User: What chemical problem does this site on a helix-turn-helix protein from Anaerotruncus pose?

Advisor: Its helices and loops mix hydrophobic side chains with charged and polar ones, so a binder must cover the greasy patches without leaving buried polar groups unpaired. All structures and outcomes here are predictions, with no measured affinities behind them.

User: The starting binder is a 71-residue minibinder with two helices.

Target: MGLTKVSTFQDRLKTALGNMTATDLAKKIGLSKQAISTYMTGVRSPKQPVIAALASALNVNEAWLLGYDVSQERGNFDLYIASQDVPDYVKSTCKTDDDIKSLLQIFFSEDEINILFDYRELNKQGKEYIRQTMEMARAAYKKDHPISNVETG

Starting binder: MSKIEIVKQILRVRLQLKLAKIRLAALKQVKKEAKEDGDKENAEETNKKIKETEELIKALEKKKKELEKML

Co-folded model of the target and the binder:
């Protein structure tokens, strides 16, 4: 996917905010309301440190927030950030599957963790069957708006 | 507290630290811009938030060190 700009920061910020007010965003991100207003109205274009803080607080992809034609989803960025420079004693403490499951609960739901460990128990044929089925599901049923709550039962 | 619970708390503190440092960088950029714009009120408010965030980082670093000693 190329770095083609198809929207503006202001439009993407409005989308990511949903019903959240400028005051609510300022409180969540820890910036002044005046600073937030400056970026929302376009008086200033946000620099990288501000974009990083906004994307983190709103749980969106930074490049998407800038208006680029990429996924809005942030992915596992917080997991990646938390895993950098992890001390060896942390790694050596987590030896059993139960230890690993307990740590993963920081980032994932119990259902997501169970799917992962069930997949790990499959032989090669079982794993390939699941991968093929998932590929088909992603092609047909991938979420369009991961922060949207419009989906009903 | 079990060792795995201590490790979980260390990882949570490490995430909190990285997020606080991202906020601090944003605050410093906002302060710079407020000063360039002559917005003294915003610059002063932002400077207060910088000091609060620096104190938060200091407290989180202390907590992380305490947790690491419990291992």
């Amino acid at each position: 996917m190329g770095l083609t700009k198809v929207s503006t920061f202001q439009d993407r910020l409005k989308t990511a905010l949903g019903n959240m007010t400028a005051t609510d965003l300022a409180k969540k991100i820890g910036l002044s309301k005046q600073a937030i207003s400056t970026y929302m109205t376009g008086v200033r274009s946000p620099k990288q440190p501000v974009i990083a803080a906004l994307a983190s607080a709103l749980n969106v992809n930074e490049a998407w927030l800038l208006g680029y034609d990429v996924s809005q989803e942030r992915g596992n960025f917080d997991l990646y950030i938390a895993s950098q420079d992890v001390p060896d004693y942390v790694k050596s403490t987590c030896k059993t599957d139960d230890d690993i499951k307990s740590l993963l609960q920081i980032f994932f739901s119990e259902d997501e963790i169970n799917i992962l460990f069930d997949y790990r128990e499959l032989n090669k044929q079982g794993k390939e069957y699941i991968r093929q089925t998932m590929e088909m599901a992603r092609a047909a049923y991938k979420k369009d708006h991961p922060i949207s709550n419009v989906e009903t039962g | 507290m079990s060792k795995i619970e201590i490790v979980k708390q260390i990882l949570r503190v490490r995430l909190q630290l990285k997020l606080a440092k991202i906020r601090l960088a944003a605050l410093k950029q906002v302060k710079k811009e407020a000063k360039e714009d002559g917005d003294k009120e915003n610059a002063e408010e932002t400077n207060k938030k910088i000091k609060e965030t620096e104190e938060l980082i200091k407290a989180l670093e202390k907590k992380k060190k305490e947790l690491e000693k419990m291992l």

What does p.Val30Phe/p.Lys49Val do?

Advisor: Predicted affinity falls. Binder Val30, in helix 1, rests against target Leu31, Ala35 and Tyr39, while binder Lys49, in helix 2, also touches Leu31. The variant cannot be placed reliably, and either edit could be responsible.

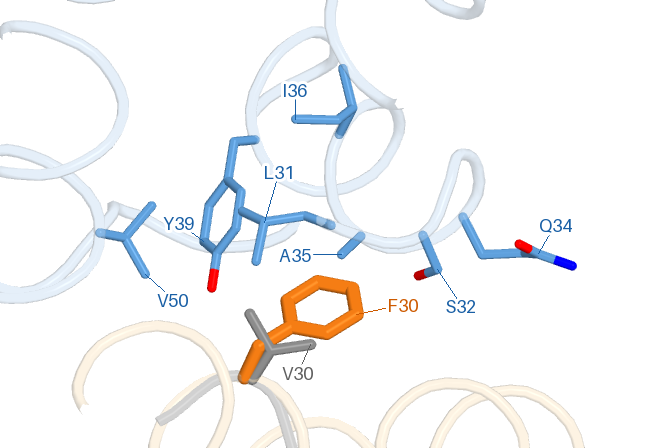
p.Val30Phe overlaid on the earlier pose near target Leu31, Ala35 and Tyr39, with the old side chain gray, the new orange and target residues blue. These views use one predicted model apiece and draw its polar contacts as dashes; a bond that most other predictions lack is treated as absent in the text.

User: And p.Ala26Phe/p.Lys49Tyr?

Advisor: Predicted affinity falls sharply. Binder Ala26 sits against target Val50, and the variant has no dependable pose. Aromatic rings may crowd this region, though their effects are not separated.

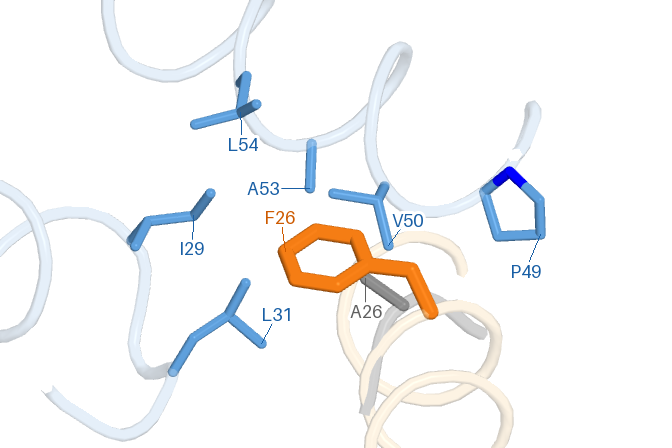
p.Ala26Phe overlaid on the earlier pose near target Leu31 and Val50.

User: What about p.Leu19Lys, in helix 1?

Advisor: Predicted affinity holds about level. The leucine grazes target Ser56, and the lysine only brushes Ser56 and Asp78. Binder Leu11 loses contact with target Leu103. The starting design remains the running best.

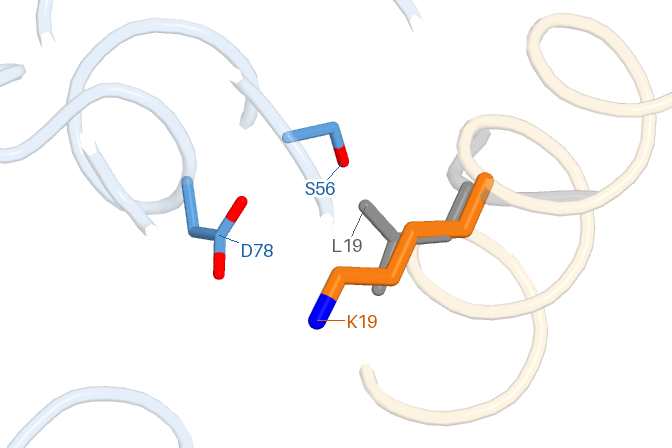
p.Leu19Lys beside target Ser56 and Asp78.

User: How does p.Leu19Asp/p.Glu45Lys fare?

Advisor: It lowers predicted affinity. Both positions lose their faint contacts, Leu19 with target Ser56 and helix 2's Glu45 with target Ser32 and Gln34. Binder Lys49 also leaves target Leu31. An aspartate might be repelled by target Asp78, but this step cannot isolate that.

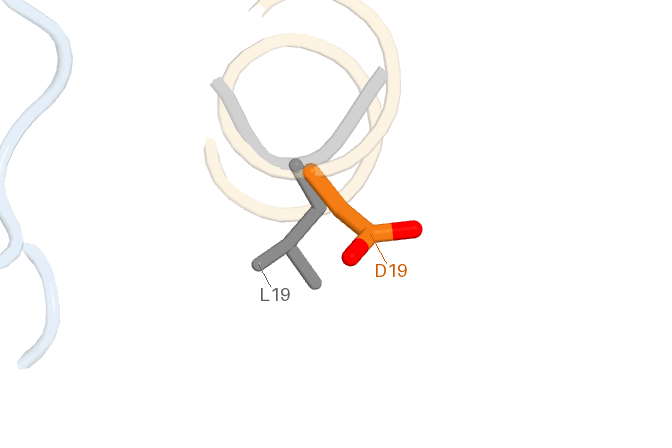
p.Leu19Asp, with no target residue close enough to draw.

User: What happens with p.Glu33Leu?

Advisor: There is a large fall in predicted affinity. Binder Glu33, in helix 1, hydrogen-bonds to target Tyr39 and lies against Arg44. Leucine's side chain cannot make that bond, and no trustworthy pose emerges.

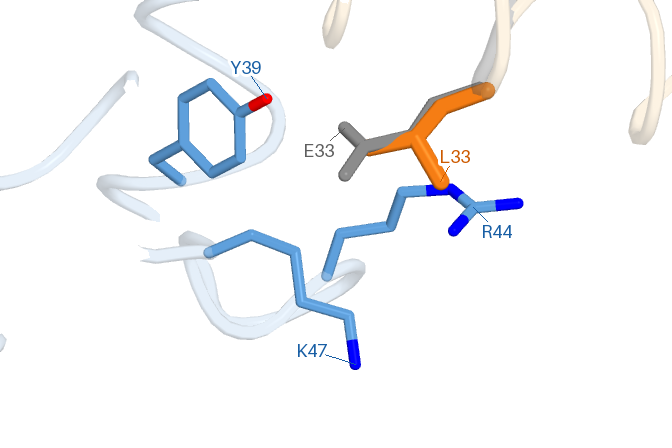
p.Glu33Leu overlaid on the earlier pose near target Tyr39, Arg44 and Lys47.

User: And p.Glu33Gln?

Advisor: Predicted affinity falls, less steeply than with leucine, and the pose is again uncertain. Glutamine keeps the shape and can hydrogen-bond, which suggests that the negative charge also matters beside target Arg44.

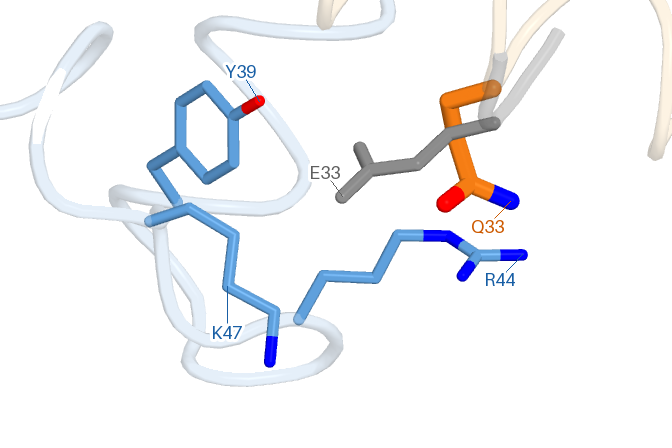
p.Glu33Gln near target Tyr39, Arg44 and Lys47.

User: What does p.Ile6Thr do?

Advisor: It leaves predicted affinity essentially unchanged. Neither side chain at this helix 1 position keeps contact with the target, although binder Ile4 slips off target Leu103. The edit is not kept.

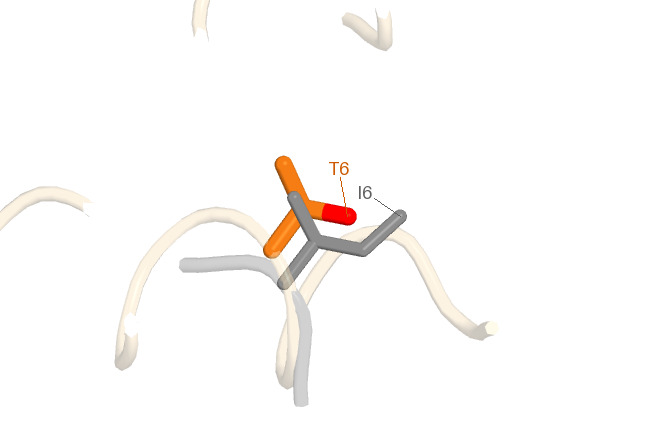
p.Ile6Thr, with no target residue close enough to draw.

User: How about p.Leu15Ile?

Advisor: Predicted affinity rises, giving a new running best. The leucine in helix 1 touches target Asp78, whereas isoleucine also reaches Ile81, so its earlier branching probably fits that surface better. Binder Lys8 gains a hydrogen bond to the target's Ser102 backbone and binder Leu19 meets target Phe77, while binder Ile4 leaves target Leu103.

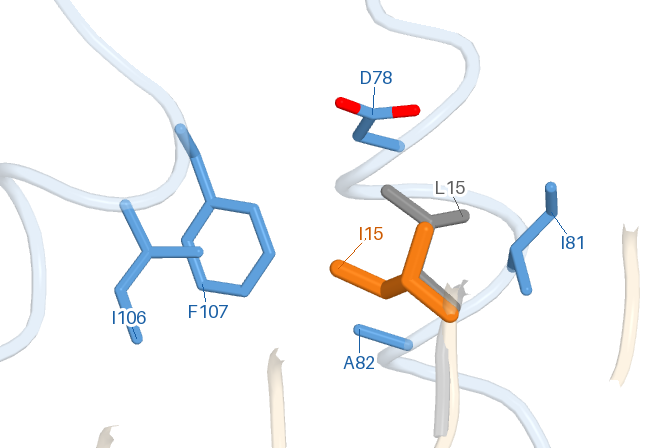
p.Leu15Ile beside target Asp78 and Ile81.

User: With Ile15 in place, what does p.Asp39Glu do?

Advisor: Predicted affinity falls. Asp39, in the binder's loop, skims target Gln34, but the longer glutamate finds no lasting partner. Binder Asn42 also loses its hydrogen bond to target Ser32, which may explain the cost.

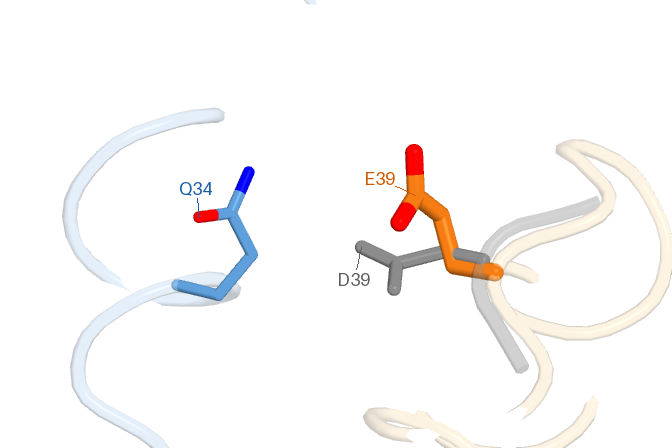
p.Asp39Glu near target Gln34.

User: What does p.Leu19Lys do on this running best?

Advisor: Here predicted affinity rises, and the edit is kept. The binder trades leucine's contact with target Phe77 for a salt bridge to Asp78. The same edit was neutral before, so Ile15, one helical turn away, presumably helps position the lysine.

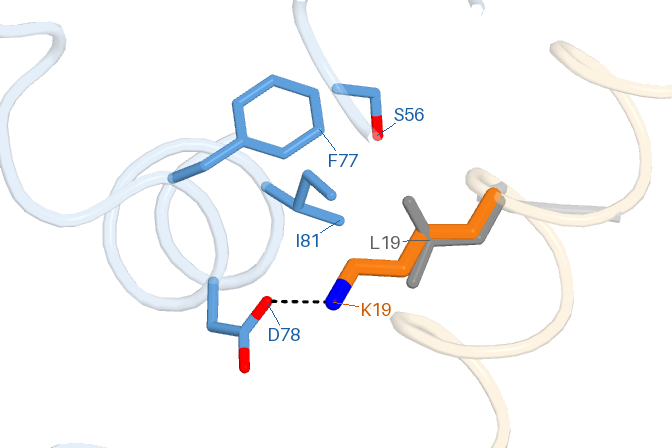
p.Leu19Lys beside target Phe77, Asp78 and Ile81.

User: And p.Ala26Tyr?

Advisor: Predicted affinity falls steeply. The binder shifts, and the tyrosine leaves target Val50 for Leu3, Glu62, Ala63, Leu66 and Tyr68, hydrogen-bonding to Glu62. Binder Ile22 loses target Ala52 and Ala53. The ring seems too large for the original seat, and its new contacts do not compensate.

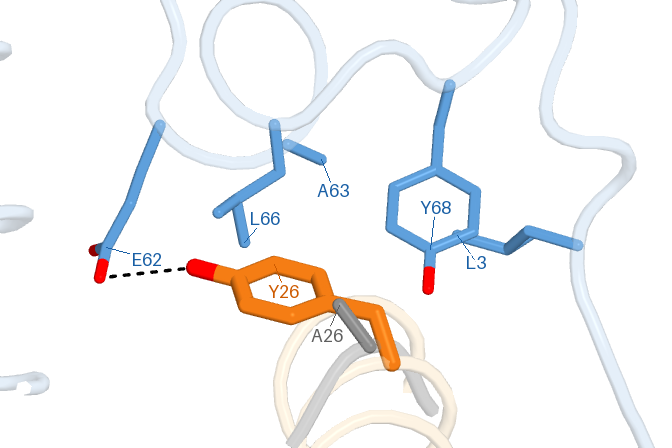
p.Ala26Tyr in the new pose, near target Leu3, Glu62, Ala63, Leu66 and Tyr68.

User: What about p.Lys49Leu?

Advisor: A sharp fall in predicted affinity follows. The lysine lies against target Leu31, yet leucine yields no reliable pose. Lysine's reach or charge may matter, and the earlier paired losses could owe something to its removal.

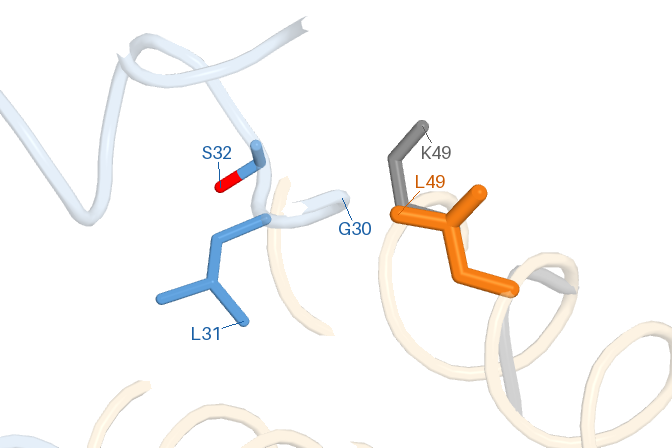
p.Lys49Leu overlaid on the earlier pose near target Gly30, Leu31 and Ser32.

User: How does p.Gln29Met compare?

Advisor: Predicted affinity falls. Both side chains at this helix 1 position lie against target Lys47, Pro49 and Val50, and the binder even gains contacts elsewhere. The contacts do not explain the loss.

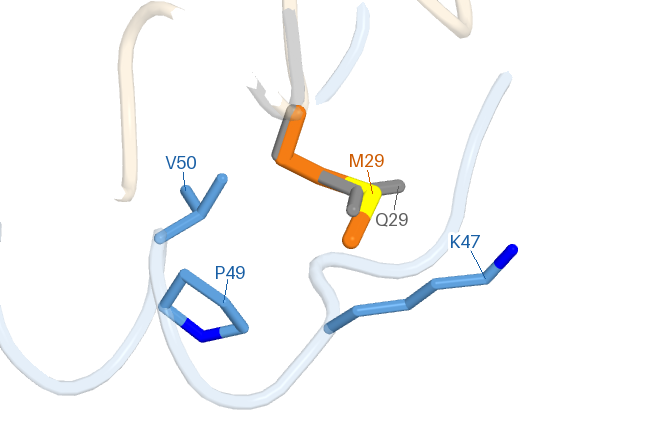
p.Gln29Met beside target Lys47, Pro49 and Val50.

User: And p.Ile15Tyr?

Advisor: It makes predicted affinity fall a long way. Tyrosine loses isoleucine's hold on target Asp78 and Ile81. Binder Lys8 loses hydrogen bonds to target Gln105 and the Ser102 backbone, as does binder Arg14 to the target's Gln84 backbone. The bulky ring may pry the helix away.

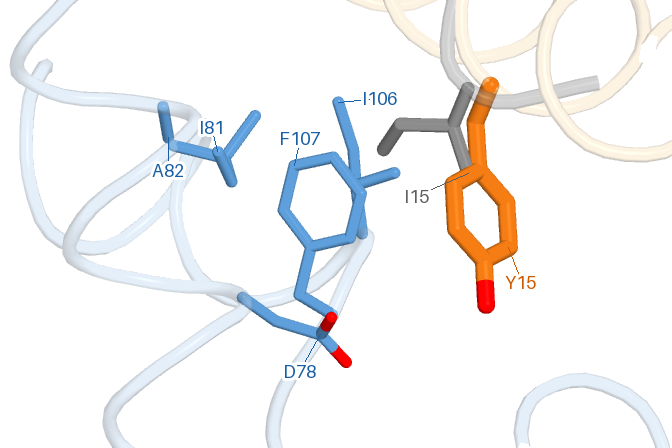
p.Ile15Tyr near target Asp78, Ile81 and Ile106.

User: What comes of p.Lys8Ala/p.Asn42His?

Advisor: Predicted affinity rises, and both edits join the running best. In helix 1, alanine gives up lysine's hydrogen bonds to target Ser102 and Gln105 and only grazes Leu103 and Ile106, while binder Ile4 gains contact with target Ser102. In helix 2, histidine keeps asparagine's hydrogen bond to target Ser32 and contact with Gln34, and adds Ala35. Neither edit can be credited alone.

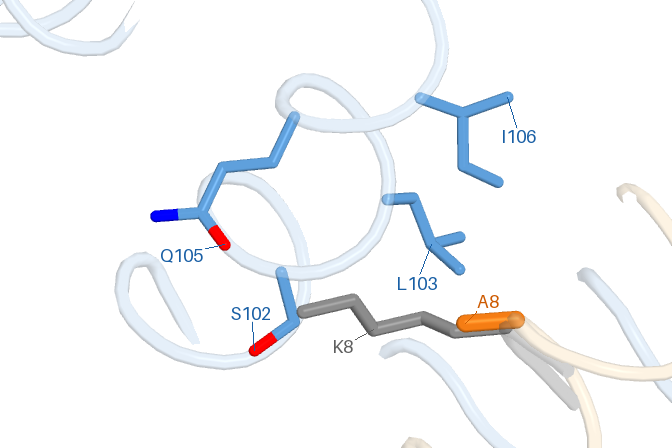
p.Lys8Ala near target Ser102, Leu103, Gln105 and Ile106.

User: How about p.Ala25Ser/p.Ala26Gln?

Advisor: Predicted affinity falls heavily, with no convincing pose. Binder Ala25 just brushes target Pro49, while Ala26 sits on target Val50. Crowding at binder position 26 would fit the other enlargements there, but the serine may contribute.

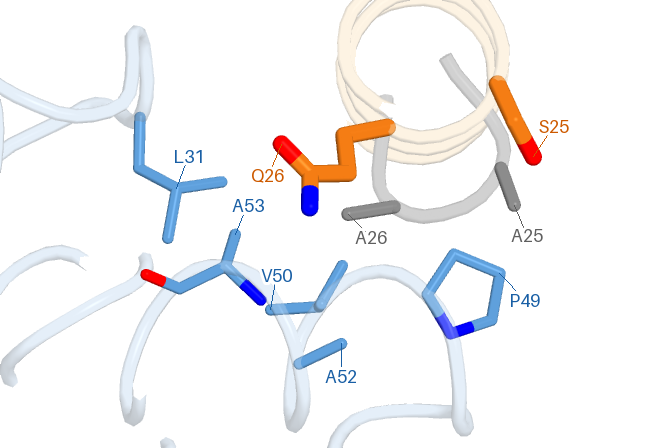
p.Ala25Ser/p.Ala26Gln near target Pro49, Val50 and Ala53.

User: What does p.Asp37Glu do?

Advisor: It brings a fall in predicted affinity. Both acids, near the end of helix 1, form a salt bridge with target Arg44, and binder Glu33 gains one too. The contacts leave this unexplained, though the longer side chain may cost more to immobilize.

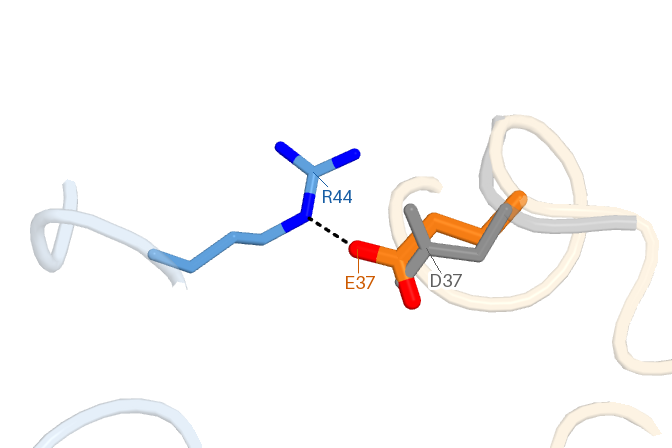
p.Asp37Glu beside target Arg44.

User: And p.Ile15Pro?

Advisor: Predicted affinity falls sharply. Contact with target Asp78 and Ile81 disappears, the pose moves, and binder Ile4 loses target Thr93, Cys94 and Asp99. Proline lacks the backbone amide hydrogen that a helix needs, so it probably distorts helix 1.

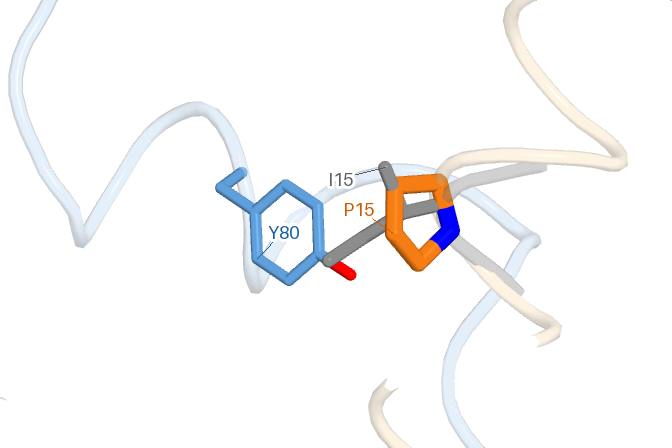
p.Ile15Pro in the new pose, near target Tyr80.

User: Which design comes out best overall?

Advisor: The one carrying p.Lys8Ala/p.Leu15Ile/p.Leu19Lys/p.Asn42His. Its predicted affinity is far above the starting design's, and its interface is modelled with confidence.

Final binder: MSKIEIVAQILRVRIQLKKAKIRLAALKQVKKEAKEDGDKEHAEETNKKIKETEELIKALEKKKKELEKML

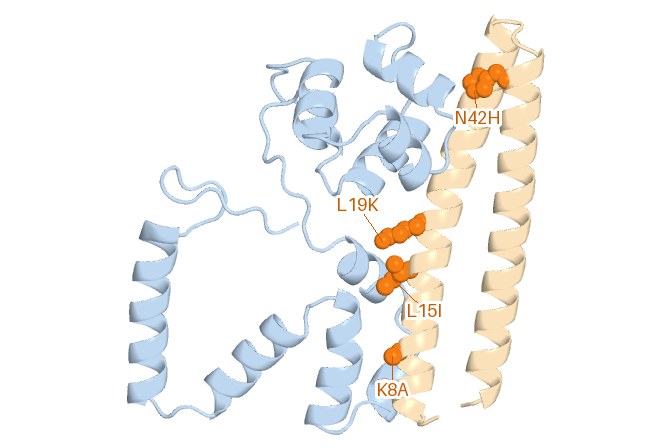
The final complex, with the target pale blue, the binder pale orange and the changed side chains as orange spheres.

User: What does this target want from a binder?

Advisor: The predictions favor a long helix with closely fitted hydrophobic side chains. Binder Ile4, Val7, Ile10 and Leu11 cover the target surface around Tyr89, Val90, Leu103 and Ile106, and binder Ile22 and Val30 extend that strip, though most of these are not varied alone. Binder position 15 favors isoleucine against target Ile81, and position 26 favors a small alanine against target Val50.

Polar groups hold the margins. Binder Arg14 bonds to the backbone of target Gln84 and Asp85, and binder Lys19, with Ile15 present, pairs with target Asp78. Binder Glu33, Glu36 and Asp37 gather around target Arg44, with Glu33 also bonding to target Tyr39. Binder His42, favored together with Ala8, bonds to target Ser32.

On the binder, the predictions argue against bulk at 15 or 26, proline at 15, neutralizing Glu33, lengthening Asp37 or Asp39, and making Gln29 or Lys49 hydrophobic.